A Nanobody Variant Series Against an Actinomycete Ferritin-like Protein

The starting design was a 121-residue nanobody that could not be placed with confidence on its target, a ferritin-like domain-containing protein from Actinomycetes. Every structure and binding effect described here was predicted by computation, and none was measured.

Target sequence: MRQLLQQDTGDQPRREPPPTQPGRAMLVALQVALAGEHATSYAYGVLGARLTGPDRERARTAYDAHRVLRDRLDALVREHGGQPVVAAAAYELPFPVRTKADARRLAGRVEERTAAPYADLVAAATGPVHRFATTALRDAAVRAAGWRGETQPFPGLPERTRG

Starting nanobody: EVQLVESGGGLVQPGGSLTLSCAASGFTFVLAAMAWYRQAPGKKRELVAGIAPVGDPTFADSVKGRFTISRDNAKNSVYLQMNSLRAEDTAVYYCAAVDYTSRLHGIPQYWGQGTLVTVSS

Predicted starting complex, target first:
């Protein structure tokens, strides 16, 4: 994982000292996350049609979780003086979703994509919004691992199973 | 209709500086990630710098400390300040955008026409 926290640009700081508006950066980050949840809800509607059994249940659970996140983000945008971005009618997919394998691949990709908006929100927020974003980021990572077939970093020694 | 229009390319000597500009229209700029890519002859296009709606910019290792990137949401513009230019920075530079309101992936969906930067004595 690359943590590119380069601090070398602090050589000449004093041009425009006062921090402008942390609330504006947070509001933009909330809107980016909300836009992402709209797209993710669309994606789960498309990919769910291709899944059966346990994969379908995983997709349903994830879809419900994303709806909760979407509704919370909508509320947070309003609470902070913004007008929530609306969903588009449709979204361009990165590839056709024809098979179960395509659906699993799309699900993993959208969960991985969810991380960036929430990471930006973590960086821009404090208090309850920061805690919300931190939980959402963690949960997106867990869902992404689930679609890849991973459940935990080191689940108790994964028995080298036979079969 | 989405447009990204680069400007500011040209011929510059090693050690010199250039500022590239990209004017954007046709999408929700404030919610988009903007980036500069470059492609040298015979090479694959590579990411040079990126700037998300919030958060710190990112840079390719080859340009860290020499290039900076900024955005002006009031003018729907993104800028690449290139300092301490080297011959290997010679390339066509492209402005690119990812509009999160319309995409399920982070591959740039909009590209400019490119502006040539030549670093030569």
């Amino acid at each position: 994982m690359r943590q590119l926290l380069q601090q070398d640009t602090g050589d000449q700081p004093r041009r425009e000292p006062p921090p402008t508006q942390p609330g504006r950066a947070m509001l933009v980050a909330l809107q980016v996350a909300l836009a992402g949840e709209h797209a993710t809800s669309y994606a789960y509607g498309v990919l769910g049609a291709r899944l059966t059994g346990p994969d379908r249940e995983r997709a349903r659970t994830a879809y419900d979780a994303h709806r909760v996140l979407r509704d919370r983000l909508d509320a947070l945008v309003r609470e902070h003086g913004g007008q929530p971005v609306v969903a588009a009618a449709a979204y361009e997919l990165p590839f056709p979703v024809r098979t179960k394998a395509d659906a699993r691949r799309l699900a993993g990709r959208v969960e991985e994509r969810t991380a960036a908006p929430y990471a930006d929100l973590v960086a821009a927020a404090t208090g309850p919004v920061h805690r919300f974003a931190t939980t959402a980021l963690r949960d997106a990572a867990v869902r992404a691992a689930g679609w890849r077939g991973e459940t935990q970093p080191f689940p108790g020694l994964p028995e080298r199973t036979r079969g | 209709e989405v447009q990204l229009v680069e400007s500011g390319g040209g011929l510059v000597q090693p050690g010199g500086s250039l500022t590239l500009s990209c004017a954007a229209s046709g999408f929700t700029f404030v919610l988009a990630a903007m980036a500069w890519y470059r492609q040298a002859p015979g090479k694959k296009r590579e990411l040079v710098a990126g700037i998300a709606p919030v958060g710190d910019p990112t840079f390719a290792d080859s340009v860290k400390g020499r290039f900076t990137i900024s955005r002006d949401n009031a003018k729907n513009s993104v800028y690449l300040q290139m300092n301490s230019l080297r011959a290997e920075d010679t390339a066509v530079y492209y402005c690119a955008a990812v509009d999160y309101t319309s995409r399920l992936h982070g591959i740039p969906q909009y590209w400019g026409q490119g502006t040539l930067v030549t670093v030569s004595s």

Residues were numbered sequentially along each chain, without an antibody numbering scheme. Each step made one change to the incumbent, the best design up to that point, and was judged against it.

1. F59Y added a hydroxyl to a CDR2 phenylalanine whose contacts were unknown. The change was predicted to be a wash. The variant also lacked a reliable placement, leaving no contacts to interpret, and the starting design remained the incumbent.

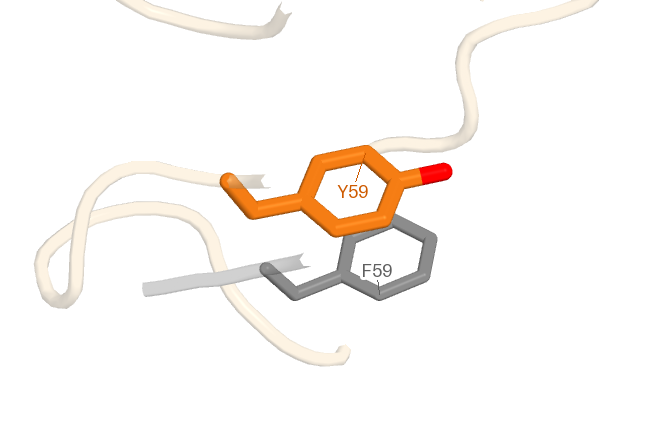
F59Y, with the old side chain gray and the new one orange; target residues, blue in the close-ups, are here too distant to be drawn. Throughout, dashed lines are the polar contacts of just the one model drawn; the text counts only contacts that most of the models share.

2. L104V shortened a CDR3 leucine, likewise without assignable partners. The computed outcome for binding was essentially no change, and leucine was retained. V104 lay against target L93 and P94, a chemically reasonable setting for valine that brought no evident advantage.

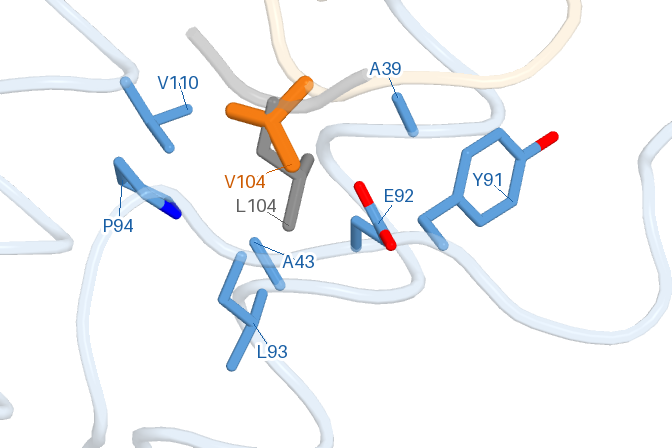
L104V among target A39, Y91, L93 and P94.

3. Q109D put an acid in place of a CDR3 glutamine with no defined contacts. The nanobody was now predicted to bind more readily, and the variant became the incumbent. D109 formed a salt bridge with target R113, and this charge pairing probably helped to locate the loop on the target.

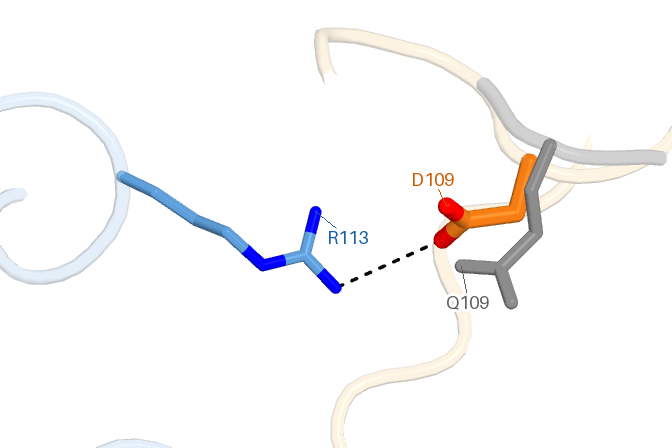
Q109D beside target R113, with the old binder laid onto the new pose.

4. T58E replaced a CDR2 threonine that grazed target Q6. The modelled consequence was preserved binding, and the change was not kept. The nanobody shifted and E58 found no lasting partner, suggesting that the marginal contact had contributed little.

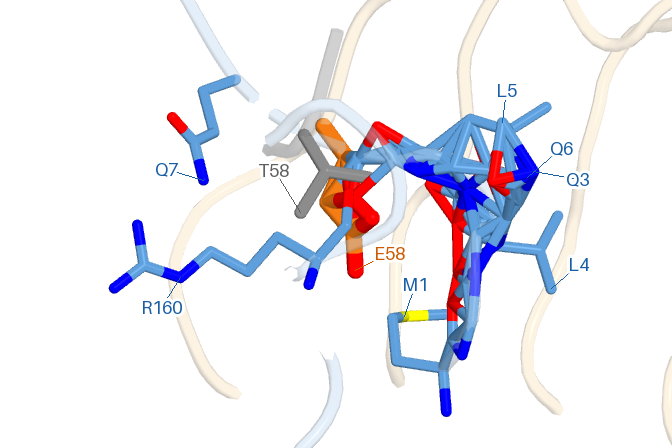
T58E with target residues M1 to Q7 and R160.

5. I107M exchanged a CDR3 isoleucine, then without a steady target contact, for methionine. The prediction marked this as probably a worse binder, and isoleucine stayed. The pose moved, but M107 had no steady contact either, so the contacts did not explain the decline.

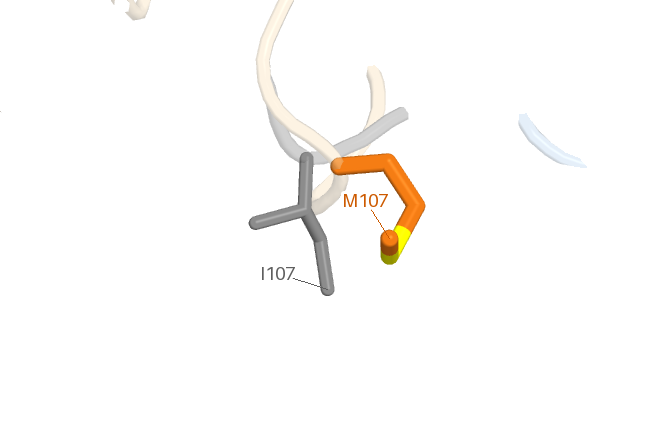
I107M, with the old binder laid onto the new pose and no target residue near enough to draw.

6. V30R placed a long, charged side chain in CDR1, where valine had only brushed target V28. The change was predicted to be an improvement and joined Q109D in the incumbent. R30 also only brushed V28. The pose shifted, but no new contact of the arginine accounted for the gain.

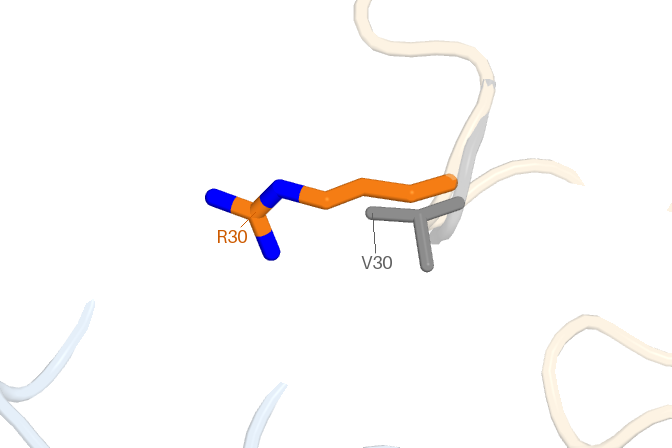
V30R, with no target residue near enough to draw.

7. Y100I removed a CDR3 aromatic ring that rested on target V32 and P117. The computed outcome was a large decline in binding, and the change was rejected. The nanobody could no longer be placed reliably. The broad ring had probably spanned these two nonpolar residues in a way that the shorter, branched isoleucine could not.

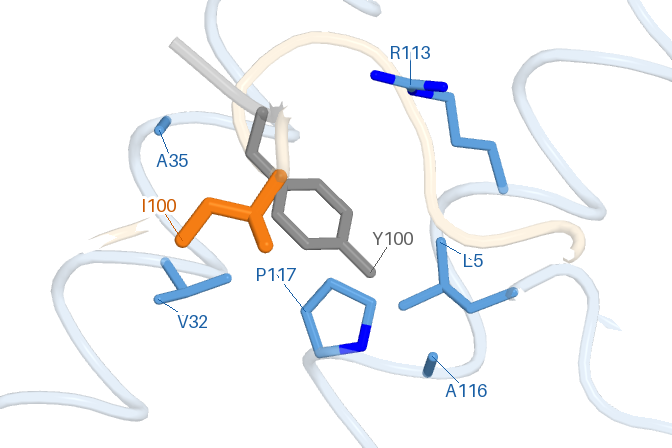
Y100I laid onto the earlier pose, near target V32, A35, R113 and P117.

8. D109E lengthened by one methylene the CDR3 acid paired with target R113. The nanobody was now expected to bind far less readily, so aspartate was kept. In the shifted pose, E109 had no steady contact, binder D99 and R103 lost their backbone hydrogen bonds to R113, and binder V54 left target D120. Since the charge was unchanged, the pairing apparently depended on the shorter reach of aspartate.

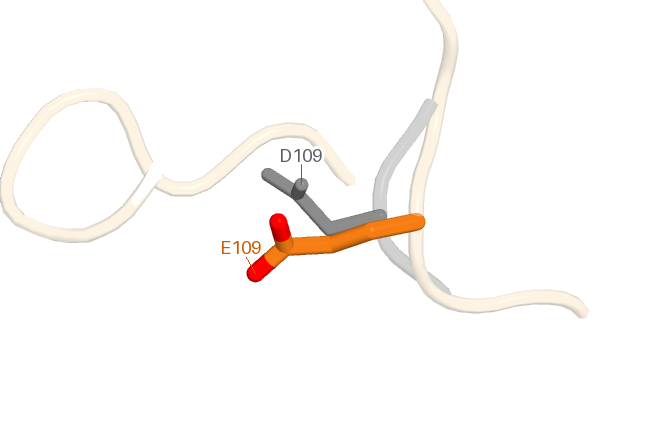
D109E, with the old binder laid onto the new pose and no target residue within drawing range.

9. R103G removed a CDR3 side chain that lay against target E92 and formed a salt bridge with it, at a position whose backbone hydrogen-bonded to target R113. The predicted consequence was strengthened binding, and the variant became the incumbent. G103 kept the backbone bond as the pose shifted, although the E92 contacts disappeared and binder L104 left target A43. Glycine may have allowed a more favorable loop conformation, worth more than the salt bridge.

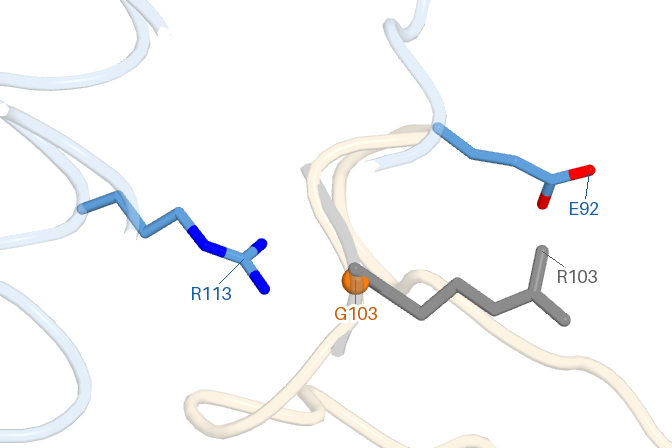
R103G with target E92 and R113.

10. L31N introduced an amide into CDR1, where leucine had nestled against target Q31 and V32. The variant was computed to be a much worse binder and was discarded. No dependable pose remained. Asparagine is close to leucine in size but polar, and it probably made a poor cover for V32.

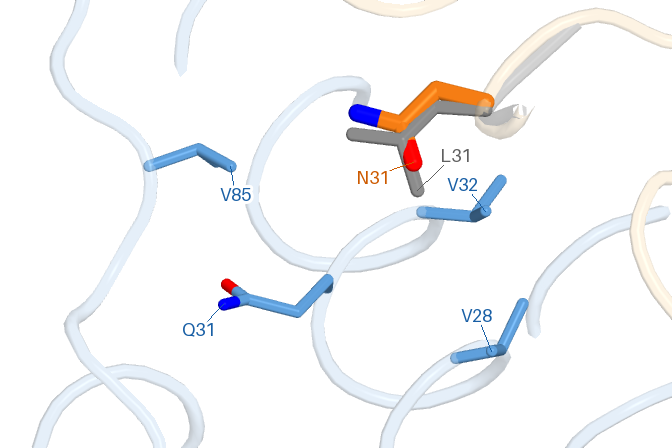
L31N laid onto the earlier pose, near target V28, Q31, V32 and V85.

11. A52R enlarged a CDR2 alanine that only just reached target D120. The change was predicted to make little difference, and the incumbent stood. R52 lay against D120 and formed a salt bridge with it, but the pose shifted and binder V54 lost its contact with target A29. The gain and the loss may have cancelled.

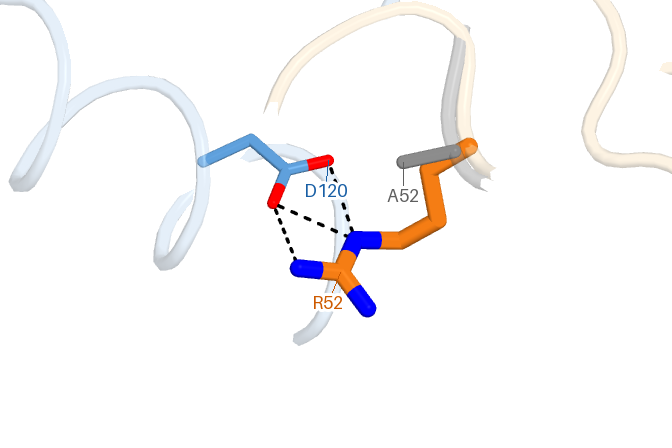
A52R beside target D120, with the old binder laid onto the new pose.

12. L104S substituted serine for the CDR3 leucine, which by then sat against target A39 and Y91. The modelled outcome was a steep decline in binding, and leucine was retained. The variant had no trustworthy placement. Valine had been tolerated, albeit in the starting design, so the loss of nonpolar bulk was the likely cause.

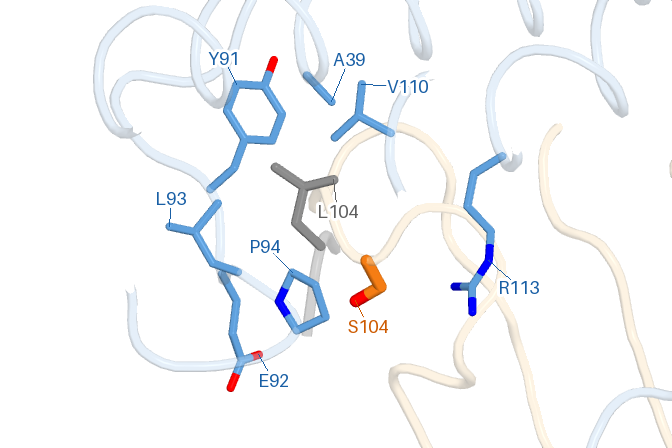
L104S among target A39, Y91, L93 and V110.

13. P53E put an acid in place of the CDR2 proline that rested on target V32. The nanobody was predicted to bind much less readily, and the change was dropped. Its position on the target became uncertain. Glutamate brought charge to a nonpolar contact and removed the backbone constraint of proline, and either could have been responsible.

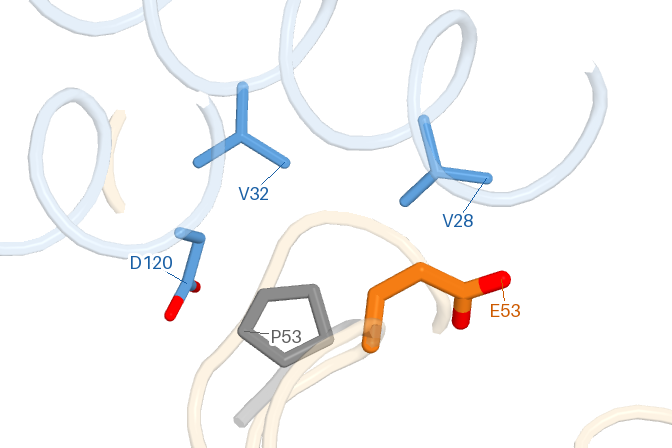
P53E laid onto the earlier pose, near target V28, V32 and D120.

14. V54F enlarged the CDR2 valine seated on target V28 and A29. The computed consequence was greatly weakened binding, and valine stayed. The nanobody adopted a different pose, in which F54 made a backbone-to-backbone hydrogen bond with target G45 and lay against G45, G48, A49, R56, A59, R60 and Y63. The ring probably did not fit the original site, and its extensive contacts elsewhere did not compensate.

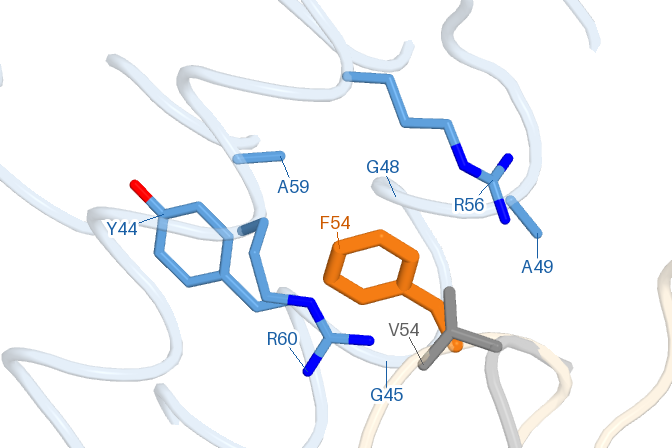
V54F near target G45, G48, A49, R56 and R60, with the old binder laid onto the new pose.

15. V98L extended a CDR3 valine that lightly touched target R113. The prediction indicated a worse binder, and the incumbent was unchanged. L98 made fuller contact with R113 and the pose shifted. The added bulk may have disturbed the polar interactions around that arginine.

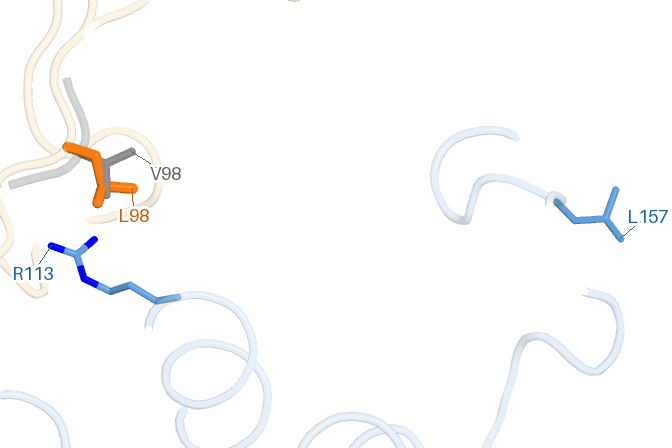
V98L with target R113 and L157.

16. P53L replaced the CDR2 proline on target V32 with a larger nonpolar residue. The change was predicted to be a major setback and was not adopted. No reliable pose emerged. Because leucine fared much as glutamate had, the compact shape or backbone constraint of proline seemed to matter more than nonpolar character alone.

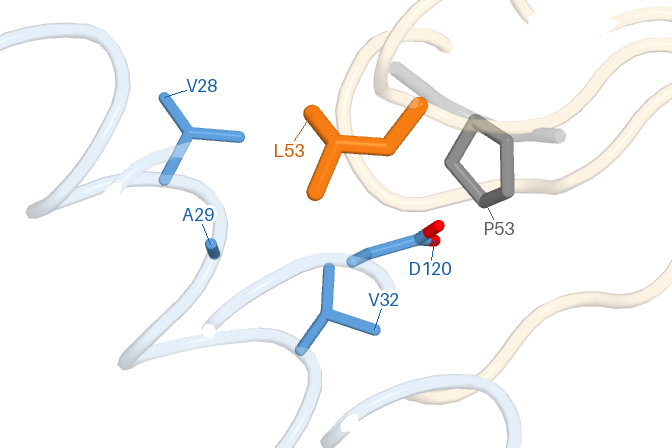
P53L with target V28, A29, V32 and D120.

The best design carried V30R, R103G and Q109D. It was predicted to bind far better than the starting design, and its interface was modelled with moderate confidence.

Final nanobody: EVQLVESGGGLVQPGGSLTLSCAASGFTFRLAAMAWYRQAPGKKRELVAGIAPVGDPTFADSVKGRFTISRDNAKNSVYLQMNSLRAEDTAVYYCAAVDYTSGLHGIPDYWGQGTLVTVSS

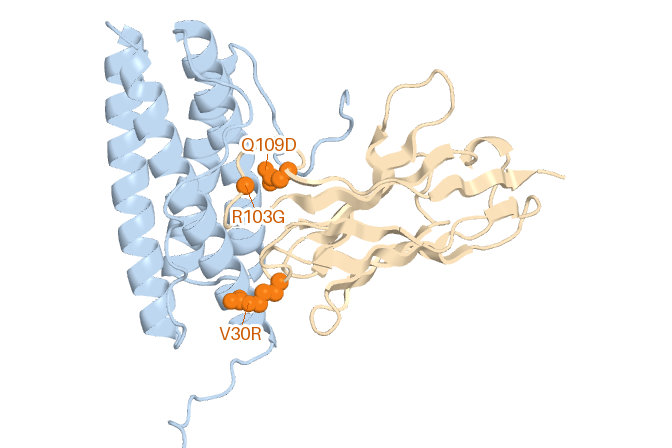
The final complex, with the target pale blue, the binder pale orange and the side chains that differ from the start as orange spheres.

The predictions favored a binder that engaged target R113 through CDR3. Binder D109 supplied a salt bridge, for which aspartate was preferred to both glutamine and glutamate, while D99, G103 and G106 supplied backbone hydrogen bonds. Glycine was preferred to arginine at position 103, and valine to leucine at 98.

They also favored closely fitted, largely nonpolar side chains over the helical target patch of V28, A29, Q31 and V32: leucine at binder position 31, proline at 53, valine at 54 and tyrosine at 100, which also reached target P117. Position 104 called for a nonpolar residue against target A39 and Y91. Isoleucine was preferred to methionine at 107, which ultimately lay against target R109, and arginine to valine at 30, in both cases for unclear reasons. Two untested contacts completed the interface: a backbone hydrogen bond between binder H105 and target E92, and framework L47 against target P158 and E159.

The changes to avoid, on these predictions, were polar residues at the nonpolar contacts, loss of the ring at 53 or 100, and extra bulk or length at 54, 98 or 109. An added salt bridge or a broader contact was not by itself enough to improve predicted binding.